The surface this binder covers is a stretch of β-sheet, edged by helices and loops, where aromatic and aliphatic side chains lie among charged ones. It belongs to a DUF6883 domain-containing protein from Rubrobacter, and the binder is a 124-residue nanobody. Every structure and verdict here comes from computation, not measurement.

Target sequence: MGTGEPHPRSLPNYEAALLPEGKVRYPLRHPTKHHPFATLGFSEERGNWRELRAEIVEALPVHPATFRESTEWGRVYYVDIVIDGPAGKAAPARTGWIYLYGEDFRRLTTLYVKTTQWRRWEREGRI

Starting nanobody: QVQLQESGGGLVQAGGSLRLSCAASGRTDNIFGLGWFRQAPGKEREFVATVFWDDDFAVYADFVKGRFTLSRDNAKNMVYLQMNSLKPEDTAVYYCGAMGVNDDDDDDEFKFYWGQGTQVTVSS

Predicted starting complex, target first:
Amino acid sequence: MGTGEPHPRSLPNYEAALLPEGKVRYPLRHPTKHHPFATLGFSEERGNWRELRAEIVEALPVHPATFRESTEWGRVYYVDIVIDGPAGKAAPARTGWIYLYGEDFRRLTTLYVKTTQWRRWEREGRI
Amino acid sequence: QVQLQESGGGLVQAGGSLRLSCAASGRTDNIFGLGWFRQAPGKEREFVATVFWDDDFAVYADFVKGRFTLSRDNAKNMVYLQMNSLKPEDTAVYYCGAMGVNDDDDDDEFKFYWGQGTQVTVSS
Repeated sequence: MGTGEPHPRSLPNYEAALLPEGKVRYPLRHPTKHHPFATLGFSEERGNWRELRAEIVEALPVHPATFRESTEWGRVYYVDIVIDGPAGKAAPARTGWIYLYGEDFRRLTTLYVKTTQWRRWEREGRI
Repeated sequence: QVQLQESGGGLVQAGGSLRLSCAASGRTDNIFGLGWFRQAPGKEREFVATVFWDDDFAVYADFVKGRFTLSRDNAKNMVYLQMNSLKPEDTAVYYCGAMGVNDDDDDDEFKFYWGQGTQVTVSS
């Protein structure tokens, strides 16, 4: 869309990222973690998890990835993004990724809104 | 907390088959992957195969070469490893492992759980 160039430290091979339906929907079904997503306008009732997935996919080339650790399962990265929701609000979120040993693909492992940072950004007028 | 119990190990001749089972119990709602690892004497524990709860894929180490097949029974929180065409090089303690996250607060941290292991011995 813009220049088309990814962030120099974006998630390696992000074009091959795997975001299974169940992983994207999990926070929307979670008894407590769903609240900030609902505030953004994403919920099981609205059935709009595909829009949430699209926000994540579009954000991967824009944001740097942080290597977190090597485990016996593989390498773990985080990509912190900003999610713009259909309710007209935006929030910082963390996406977690694992590169399994023997595979060169990225699998979404975690997704949550960074609520402490969100409250801080709102107080500071940044979001 | 999560507890993992393996079963199905034993002694088998080369070319034979075994089926390993792993039962997960406890707070399994935070688990998103179960898998098999193995450790031969004098070696580090290595990945064998894994499946994620909300995926259609099982992931296998290259040395498996289609000889092992993962399956799962979500109703019972069970994962199985069917091991065919066994070779003496497959001799190891096989561990069930689980990966999950601690989602009790704002920051999710990875959590890893291990069973006690089950011995597989393949004689020539």

Numbering runs sequentially along each chain, with no antibody scheme. Target residues are labelled as such; all others are the binder's. In the starting model, CDR1 meets target Lys23 and Thr109, CDR2 gathers around target Arg107, and the acidic CDR3 stretches from target Trp73 to Lys33. Each variant is compared with the parent sequence, the best design so far, and its mutations are carried forward only if it does better.

Gly33 in CDR1 just grazes target Trp73. Does Gly33→Ala leave binding better or worse?

Prediction: Neither; binding looks about equal. The added methyl group rests against target Trp73, but contacts with target Glu103 and Thr110 disappear elsewhere, perhaps cancelling any gain.

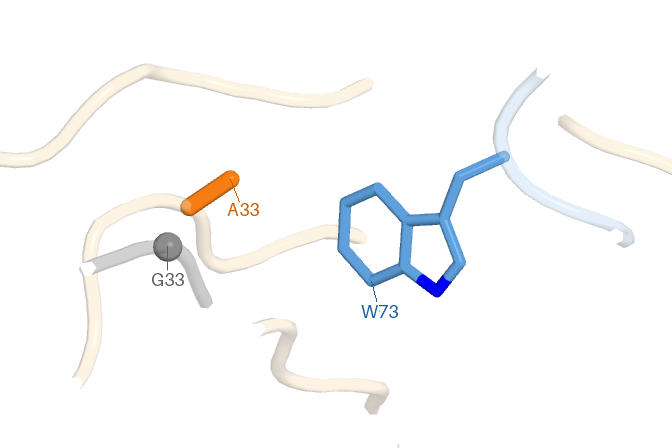
Gly33→Ala beside target Trp73, with the old residue gray, the new one orange and the target blue. Throughout, dashed lines are the polar contacts of just the one model drawn; some don't hold up in repeat predictions, and the text doesn't count them.

Phe52 in CDR2 lies against target Leu100 and Arg107. In your opinion, does Phe52→Tyr push affinity up or down?

Prediction: Down. Tyrosine keeps both neighbours, while Val101 loses target Thr110. The hydroxyl may be awkward to accommodate, but the contacts give no clear explanation.

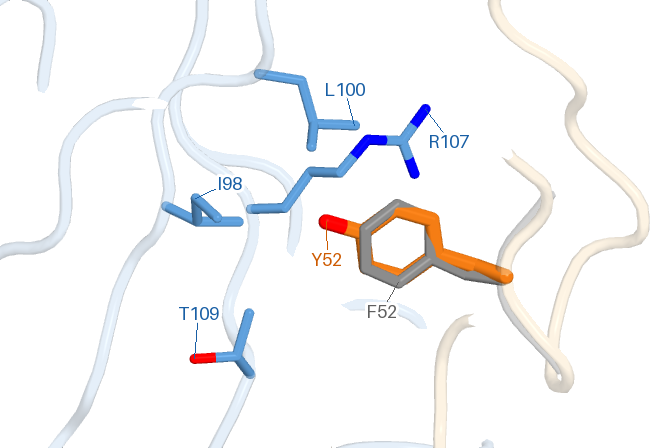
Phe52→Tyr among target Ile98, Leu100, Arg107 and Thr109.

Leu34 and Gly97 brush target Trp73, Asp106 hydrogen-bonds to target Thr115 and Thr116, and Phe112 covers target Thr71 and Trp73. Do Leu34→Met, Gly97→Leu, Asp106→Ala and Phe112→Asp together improve recognition?

Prediction: No, recognition worsens greatly. No reliable bound arrangement emerges. Trading an aromatic ring for a charge beside the target's tryptophan could be costly, as could crowding at position 97.

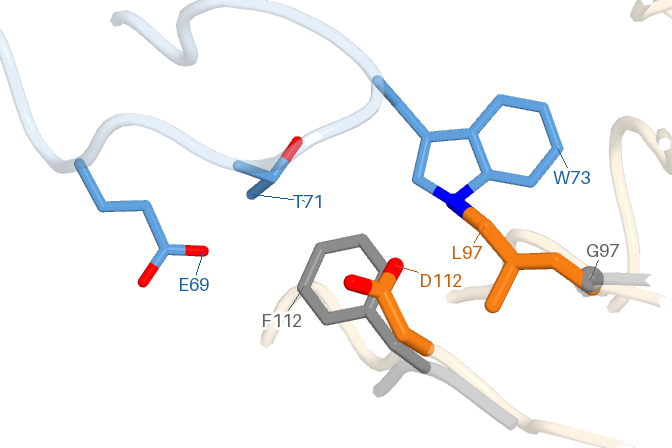
Phe112→Asp and Gly97→Leu near target Glu69, Thr71 and Trp73.

Thr50 skims target Trp73 and Leu100, and Phe57 skims target Arg107. Asp108 forms a salt bridge with target Lys33 and meets target Tyr112 through packing and a backbone hydrogen bond. How would you characterise the effect of Thr50→Lys, Phe57→Val and Asp108→Thr on the bound state?

Prediction: It is strongly destabilised. The binder cannot be placed with confidence. A lysine beside hydrophobic target residues is one possible cause, but no mutation is isolated.

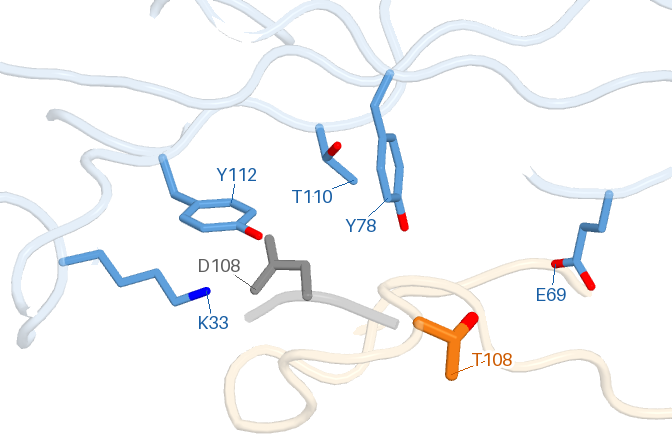
Asp108→Thr, laid onto the parent's pose, near target Lys33, Tyr78 and Tyr112.

Gly35 makes only glancing contact with target Trp73. A basic question: what does Gly35→Phe do to affinity?

Prediction: It reduces it sharply. The model finds no dependable way to seat the binder, which suggests that this position has no room for a large ring.

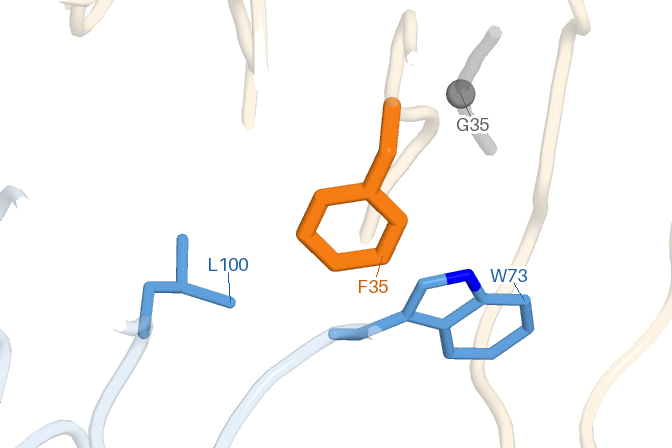
Gly35→Phe near target Trp73 and Leu100.

Phe32 rests on target Lys23 and Thr109, while Asp54 sits against target Gly22 and Lys23, hydrogen-bonding to the latter's backbone. Phe57 grazes target Arg107, and Phe112 covers target Thr71 and Trp73. True or false: Phe32→Leu, Asp54→Glu, Phe57→Leu and Phe112→Tyr change binding very little.

Prediction: False; binding deteriorates. The complex is too uncertain for its contacts to explain why. Conservative mutations still alter shape and reach, which may matter here.

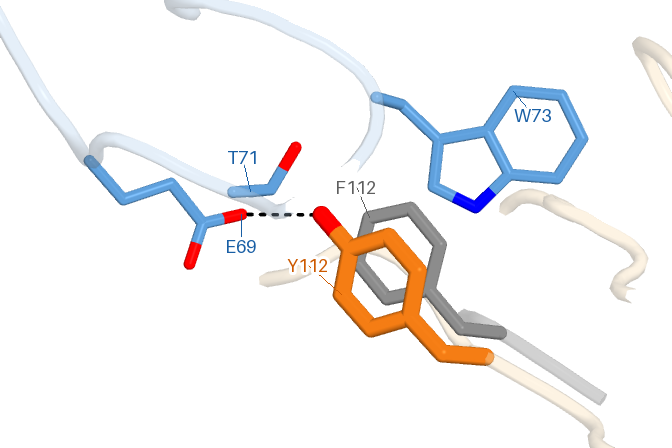
Phe112→Tyr near target Glu69, Thr71 and Trp73.

Return to Asp108, paired with target Lys33 and lying against target Tyr112. Can you tell me whether Asp108→Lys strengthens or weakens the binder's hold on the target?

Prediction: Neither; binding looks about the same. Lysine puts a like charge near target Lys33, yet stays against target Tyr112 and makes a backbone hydrogen bond to target Tyr78. The salt bridge seems dispensable, perhaps because other contacts compensate.

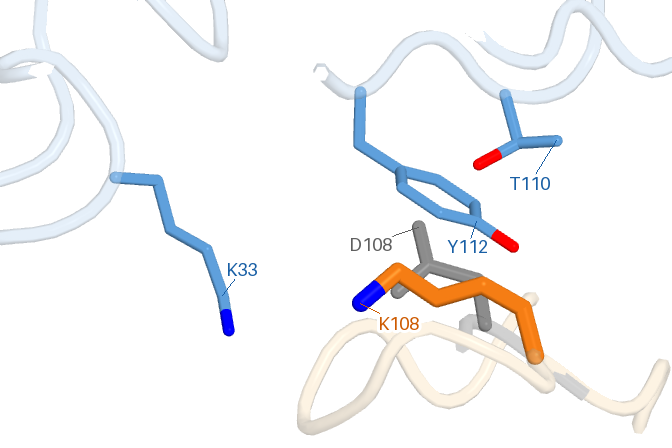
Asp108→Lys beside target Lys33, Thr110 and Tyr112.

Phe32 contacts target Lys23 and Thr109, while Gly33 and Phe57 brush target Trp73 and Arg107, respectively. Would you say Phe32→Tyr, Gly33→Ala and Phe57→Ile move affinity up or down?

Prediction: Up, and this variant becomes the parent sequence. Tyr32 keeps its neighbours, adds target Arg107 and hydrogen-bonds to the backbone of target Leu108. Ala33 settles against target Trp73, Ile57 stays peripheral, and Glu109 gains a hydrogen bond to target Tyr78. Since Ala33 alone changes little, the tyrosine hydroxyl is a plausible contributor, though it is not tested separately.

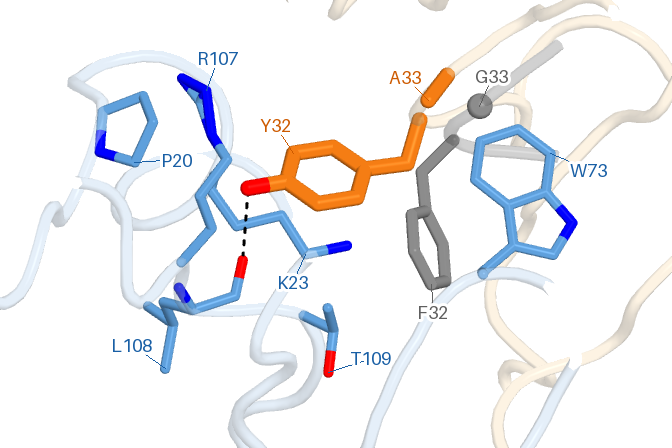
Phe32→Tyr and Gly33→Ala with target Lys23, Trp73, Arg107, Leu108 and Thr109.

Leu34 grazes target Trp73, Gly100 has no steady partner, Asp108 pairs with target Lys33, and Phe110 lies on target Val76 and Thr109. Do Leu34→Val, Gly100→Thr, Asp108→Glu and Phe110→Leu confer better recognition?

Prediction: Yes, recognition improves greatly, and all four enter the parent sequence. Glu108 keeps the salt bridge, lies along target Thr110 and Tyr112, and hydrogen-bonds to the backbone of target Leu111. Contacts at the other three positions are unchanged, while Asp103 and Asp107 gain backbone hydrogen bonds to target Lys33. Longer reach or a better-seated CDR3 may be responsible, but the credit belongs to the set.

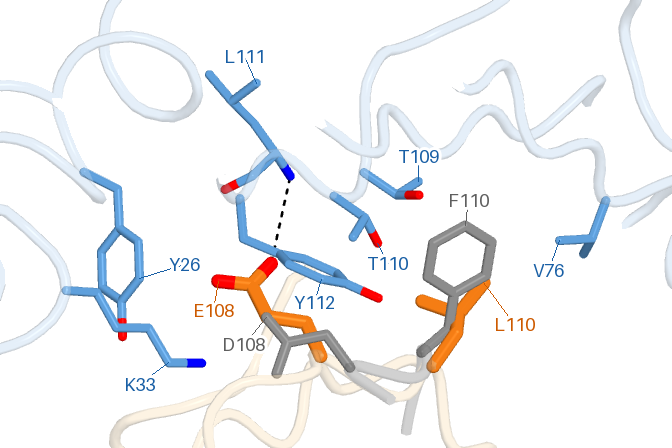
Asp108→Glu and Phe110→Leu with target Lys33, Val76, Thr109, Leu111 and Tyr112.

Met99 in CDR3 touches target Trp73 and Ile98. How does Met99→Ile affect the bound state?

Prediction: It is stabilised, so Ile99 joins the parent sequence. Isoleucine retains only target Trp73. Elsewhere, packing is gained with target Lys23, Leu108 and Thr110, while the new hydrogen bonds from Asp107 and Glu108 lapse. A stiffer, branched side chain may help the loops settle.

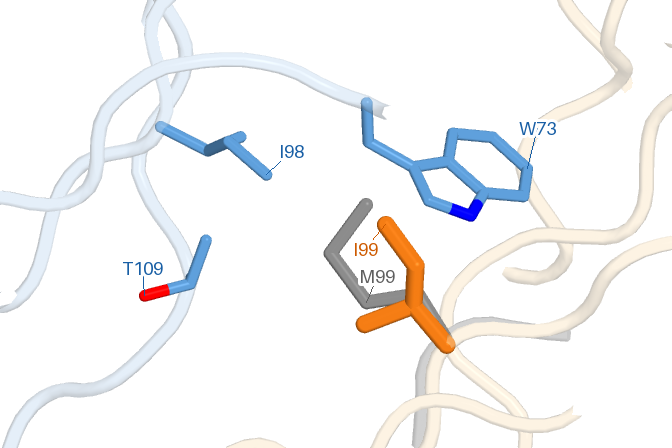
Met99→Ile near target Trp73, Ile98 and Thr109.

Asp107 now only skims target Lys33 and Tyr112. Put simply, what does Asp107→Glu do to affinity?

Prediction: It leaves it about the same. Glu107 makes a backbone hydrogen bond to target Lys33 and leans on target Tyr112, but Val101 loses target Thr110, possibly an even trade.

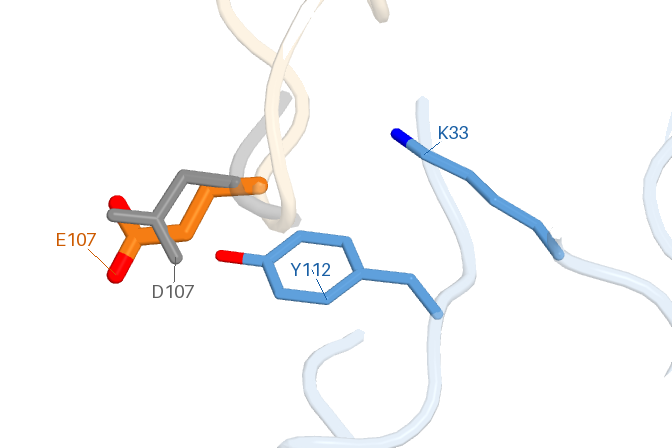
Asp107→Glu beside target Lys33 and Tyr112.

Asp104 has no steady partner, Asp107 skims target Lys33 and Tyr112, and Phe112 covers target Thr71, Trp73 and Ile98. True or false: Asp104→Glu, Asp107→Glu and Phe112→Tyr hardly change binding.

Prediction: True. Glu107 behaves as before. The binder's Tyr112 hydrogen-bonds to target Glu69 but leaves target Ile98, and Asp54 loses its bond to the backbone of target Lys23. Gains and losses appear to balance.

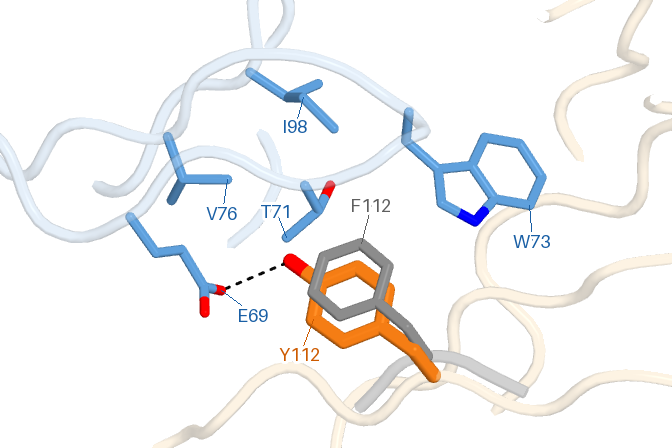
Phe112→Tyr among target Glu69, Thr71, Trp73 and Ile98.

Asp54 holds the backbone of target Lys23 and forms a salt bridge with target Arg107; Asp107 and Phe112 start with the contacts just listed. Do Asp54→Glu, Asp107→Glu and Phe112→Leu leave binding better or worse?

Prediction: Worse. Glu54 still touches target Lys23 but loses both polar links, Leu112 gives up target Ile98, and Glu107 merely brushes target Tyr112. As Asp107→Glu alone is neutral, the longer acid at 54 or the missing ring at 112 is the likelier cause.

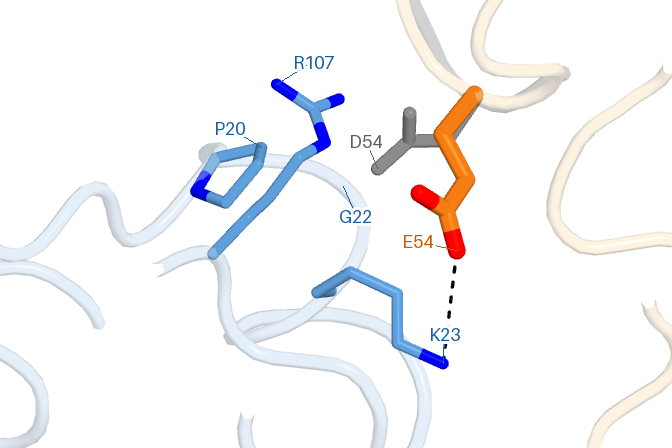
Asp54→Glu near target Pro20, Gly22, Lys23 and Arg107.

Ala33 rests on target Trp73, Gly97 grazes it, and Asp54 links target Lys23 and Arg107. Which way do you think Ala33→Ile, Asp54→Asn and Gly97→Tyr push affinity?

Prediction: Far down. The binder shifts, bringing Ile33 to target Arg107 and Tyr97 to target Leu100. Asn54 has no lasting contact, and Asp55 also loses its salt bridge to target Arg107. Added bulk may displace the binder just as the lost charge loosens CDR2.

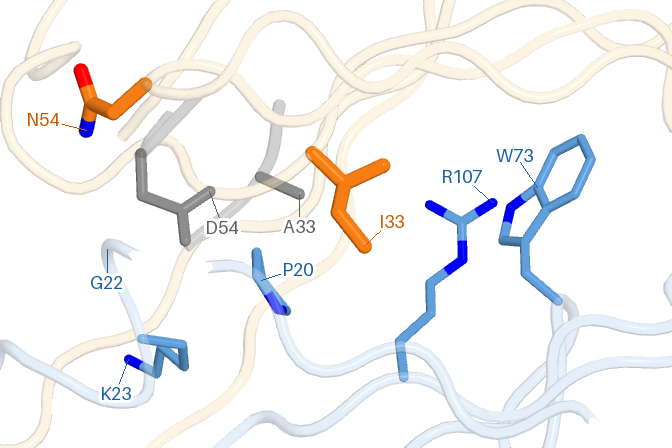
Asp54→Asn and Ala33→Ile with target Lys23, Trp73 and Arg107.

Tyr32 nestles among target Lys23, Arg107, Leu108 and Thr109. Val34 grazes target Trp73, and Asp106 lightly touches target Lys33, Tyr112, Thr115 and Thr116. Do Tyr32→Arg, Val34→Phe and Asp106→Leu improve recognition?

Prediction: No, it becomes much worse. Arg32 lies against target Tyr26 instead, Phe34 and Leu106 make only faint contacts, and Ala33 loses its packing with target Trp73. Arginine may be unwelcome between two positive target residues, though the other mutations could contribute.

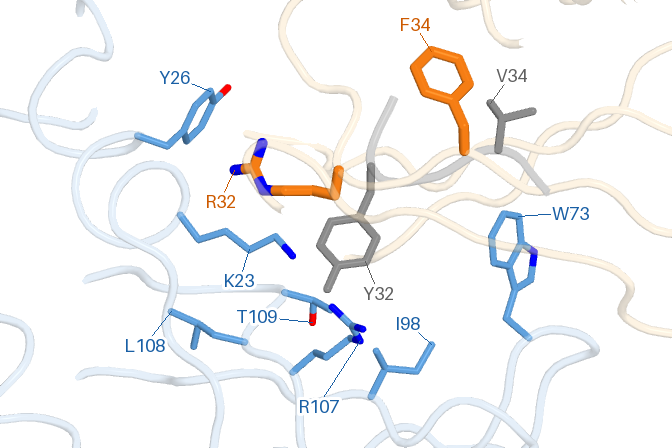
Tyr32→Arg and Val34→Phe with target Lys23, Tyr26, Trp73 and Arg107.

Tyr32 occupies that same niche, Asp105 and Glu108 both engage target Lys33, and Leu110 covers target Val76 and Thr109. What happens to the bound state with Tyr32→Asn, Asp105→Asn, Glu108→Asn and Leu110→Trp?

Prediction: It is greatly destabilised. Asn32 scarcely reaches the target, and positions 105 and 108 release target Lys33. Asn108 hydrogen-bonds to target Tyr78, while Trp110 spreads across the sheet and hydrogen-bonds to target Thr109. These additions apparently cannot replace what is lost.

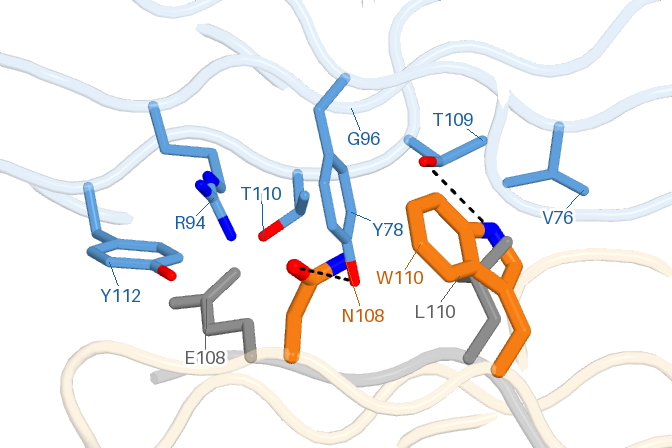
Glu108→Asn and Leu110→Trp with target Val76, Tyr78, Thr109 and Tyr112.

Val34 brushes target Trp73, Asp106 lies loosely by target Tyr112 and its neighbours, and Leu110 covers target Val76 and Thr109. What do Val34→Tyr, Asp106→Tyr and Leu110→Ile do to affinity?

Prediction: They reduce it greatly. Tyr106 gains packing and a backbone hydrogen bond with target Tyr112, but Ile110 loses target Val76. Tyr34 remains marginal, while Tyr32 and Ala33 both lose contacts, suggesting that a ring at 34 may distort CDR1.

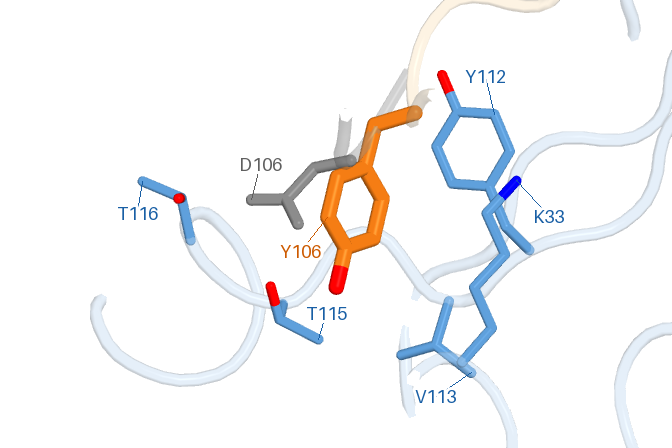
Asp106→Tyr near target Lys33, Tyr112, Thr115 and Thr116.

Tyr32 hydrogen-bonds to the backbone of target Leu108, Ala58 has no steady partner, Asp107 skims target Lys33 and Tyr112, and Phe112 covers target Thr71, Trp73 and Ile98. True or false: Tyr32→Ala, Ala58→Thr, Asp107→Glu and Phe112→Tyr change binding very little.

Prediction: False; binding weakens. Neither Ala32 nor Thr58 holds the target, while positions 107 and 112 bond to target Lys33 and Glu69, respectively. Those last two mutations are tolerated in an earlier variant, so losing Tyr32 is the likeliest cause, although Thr58 is not ruled out.

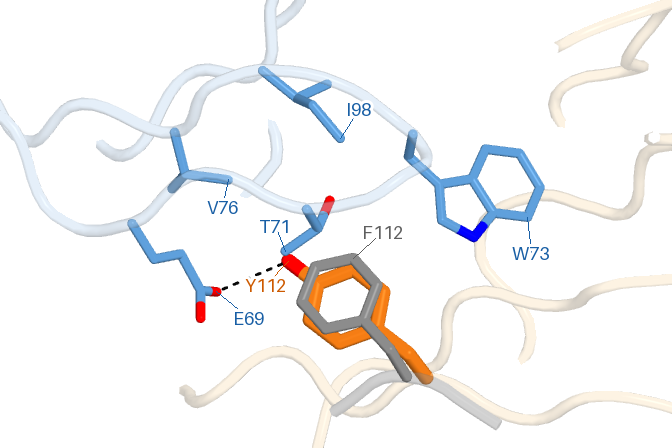
Phe112→Tyr beside target Glu69, Thr71, Trp73 and Ile98.

The best design overall carries Phe32→Tyr, Gly33→Ala, Leu34→Val, Phe57→Ile, Met99→Ile, Gly100→Thr, Asp108→Glu and Phe110→Leu. It is predicted to bind far better than the start, with a confidently modelled interface.

Final nanobody: QVQLQESGGGLVQAGGSLRLSCAASGRTDNIYAVGWFRQAPGKEREFVATVFWDDDIAVYADFVKGRFTLSRDNAKNMVYLQMNSLKPEDTAVYYCGAITVNDDDDDEELKFYWGQGTQVTVSS

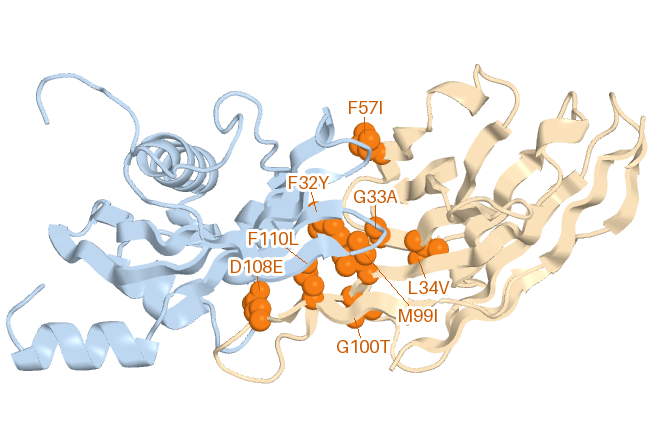
The final complex, with the target pale blue, the binder pale orange and side chains that differ from the start as orange spheres.

So what does this target want? The predictions favor close hydrophobic packing around target Trp73, supplied by Ala33, Phe37, Thr50, Ile99, Phe112 and Trp114, with Arg45 pairing with target Glu72 alongside. Isoleucine is preferred to methionine at 99, and tyrosine appears tolerable at 112.

They also favor designs with tyrosine at 32, reaching the backbone of target Leu108, phenylalanine at 52, and aspartates at 54 and 55 facing target Arg107. In CDR3, the favored arrangement sets Leu110 on the sheet, offers backbone hydrogen bonds to target Lys33, and lays Glu108 along target Thr110 and Tyr112, where fit may matter more than charge.

The predictions disfavor phenylalanine at 35 and tyrosine at 52, each tested alone. Less certainly, because the mutations come in groups, they argue against bulky residues at 33, 34 and 97, replacing Tyr32 or Asp54, and removing the ring at 112. New contacts elsewhere do not rescue predicted binding in the variants that dislodge Tyr32.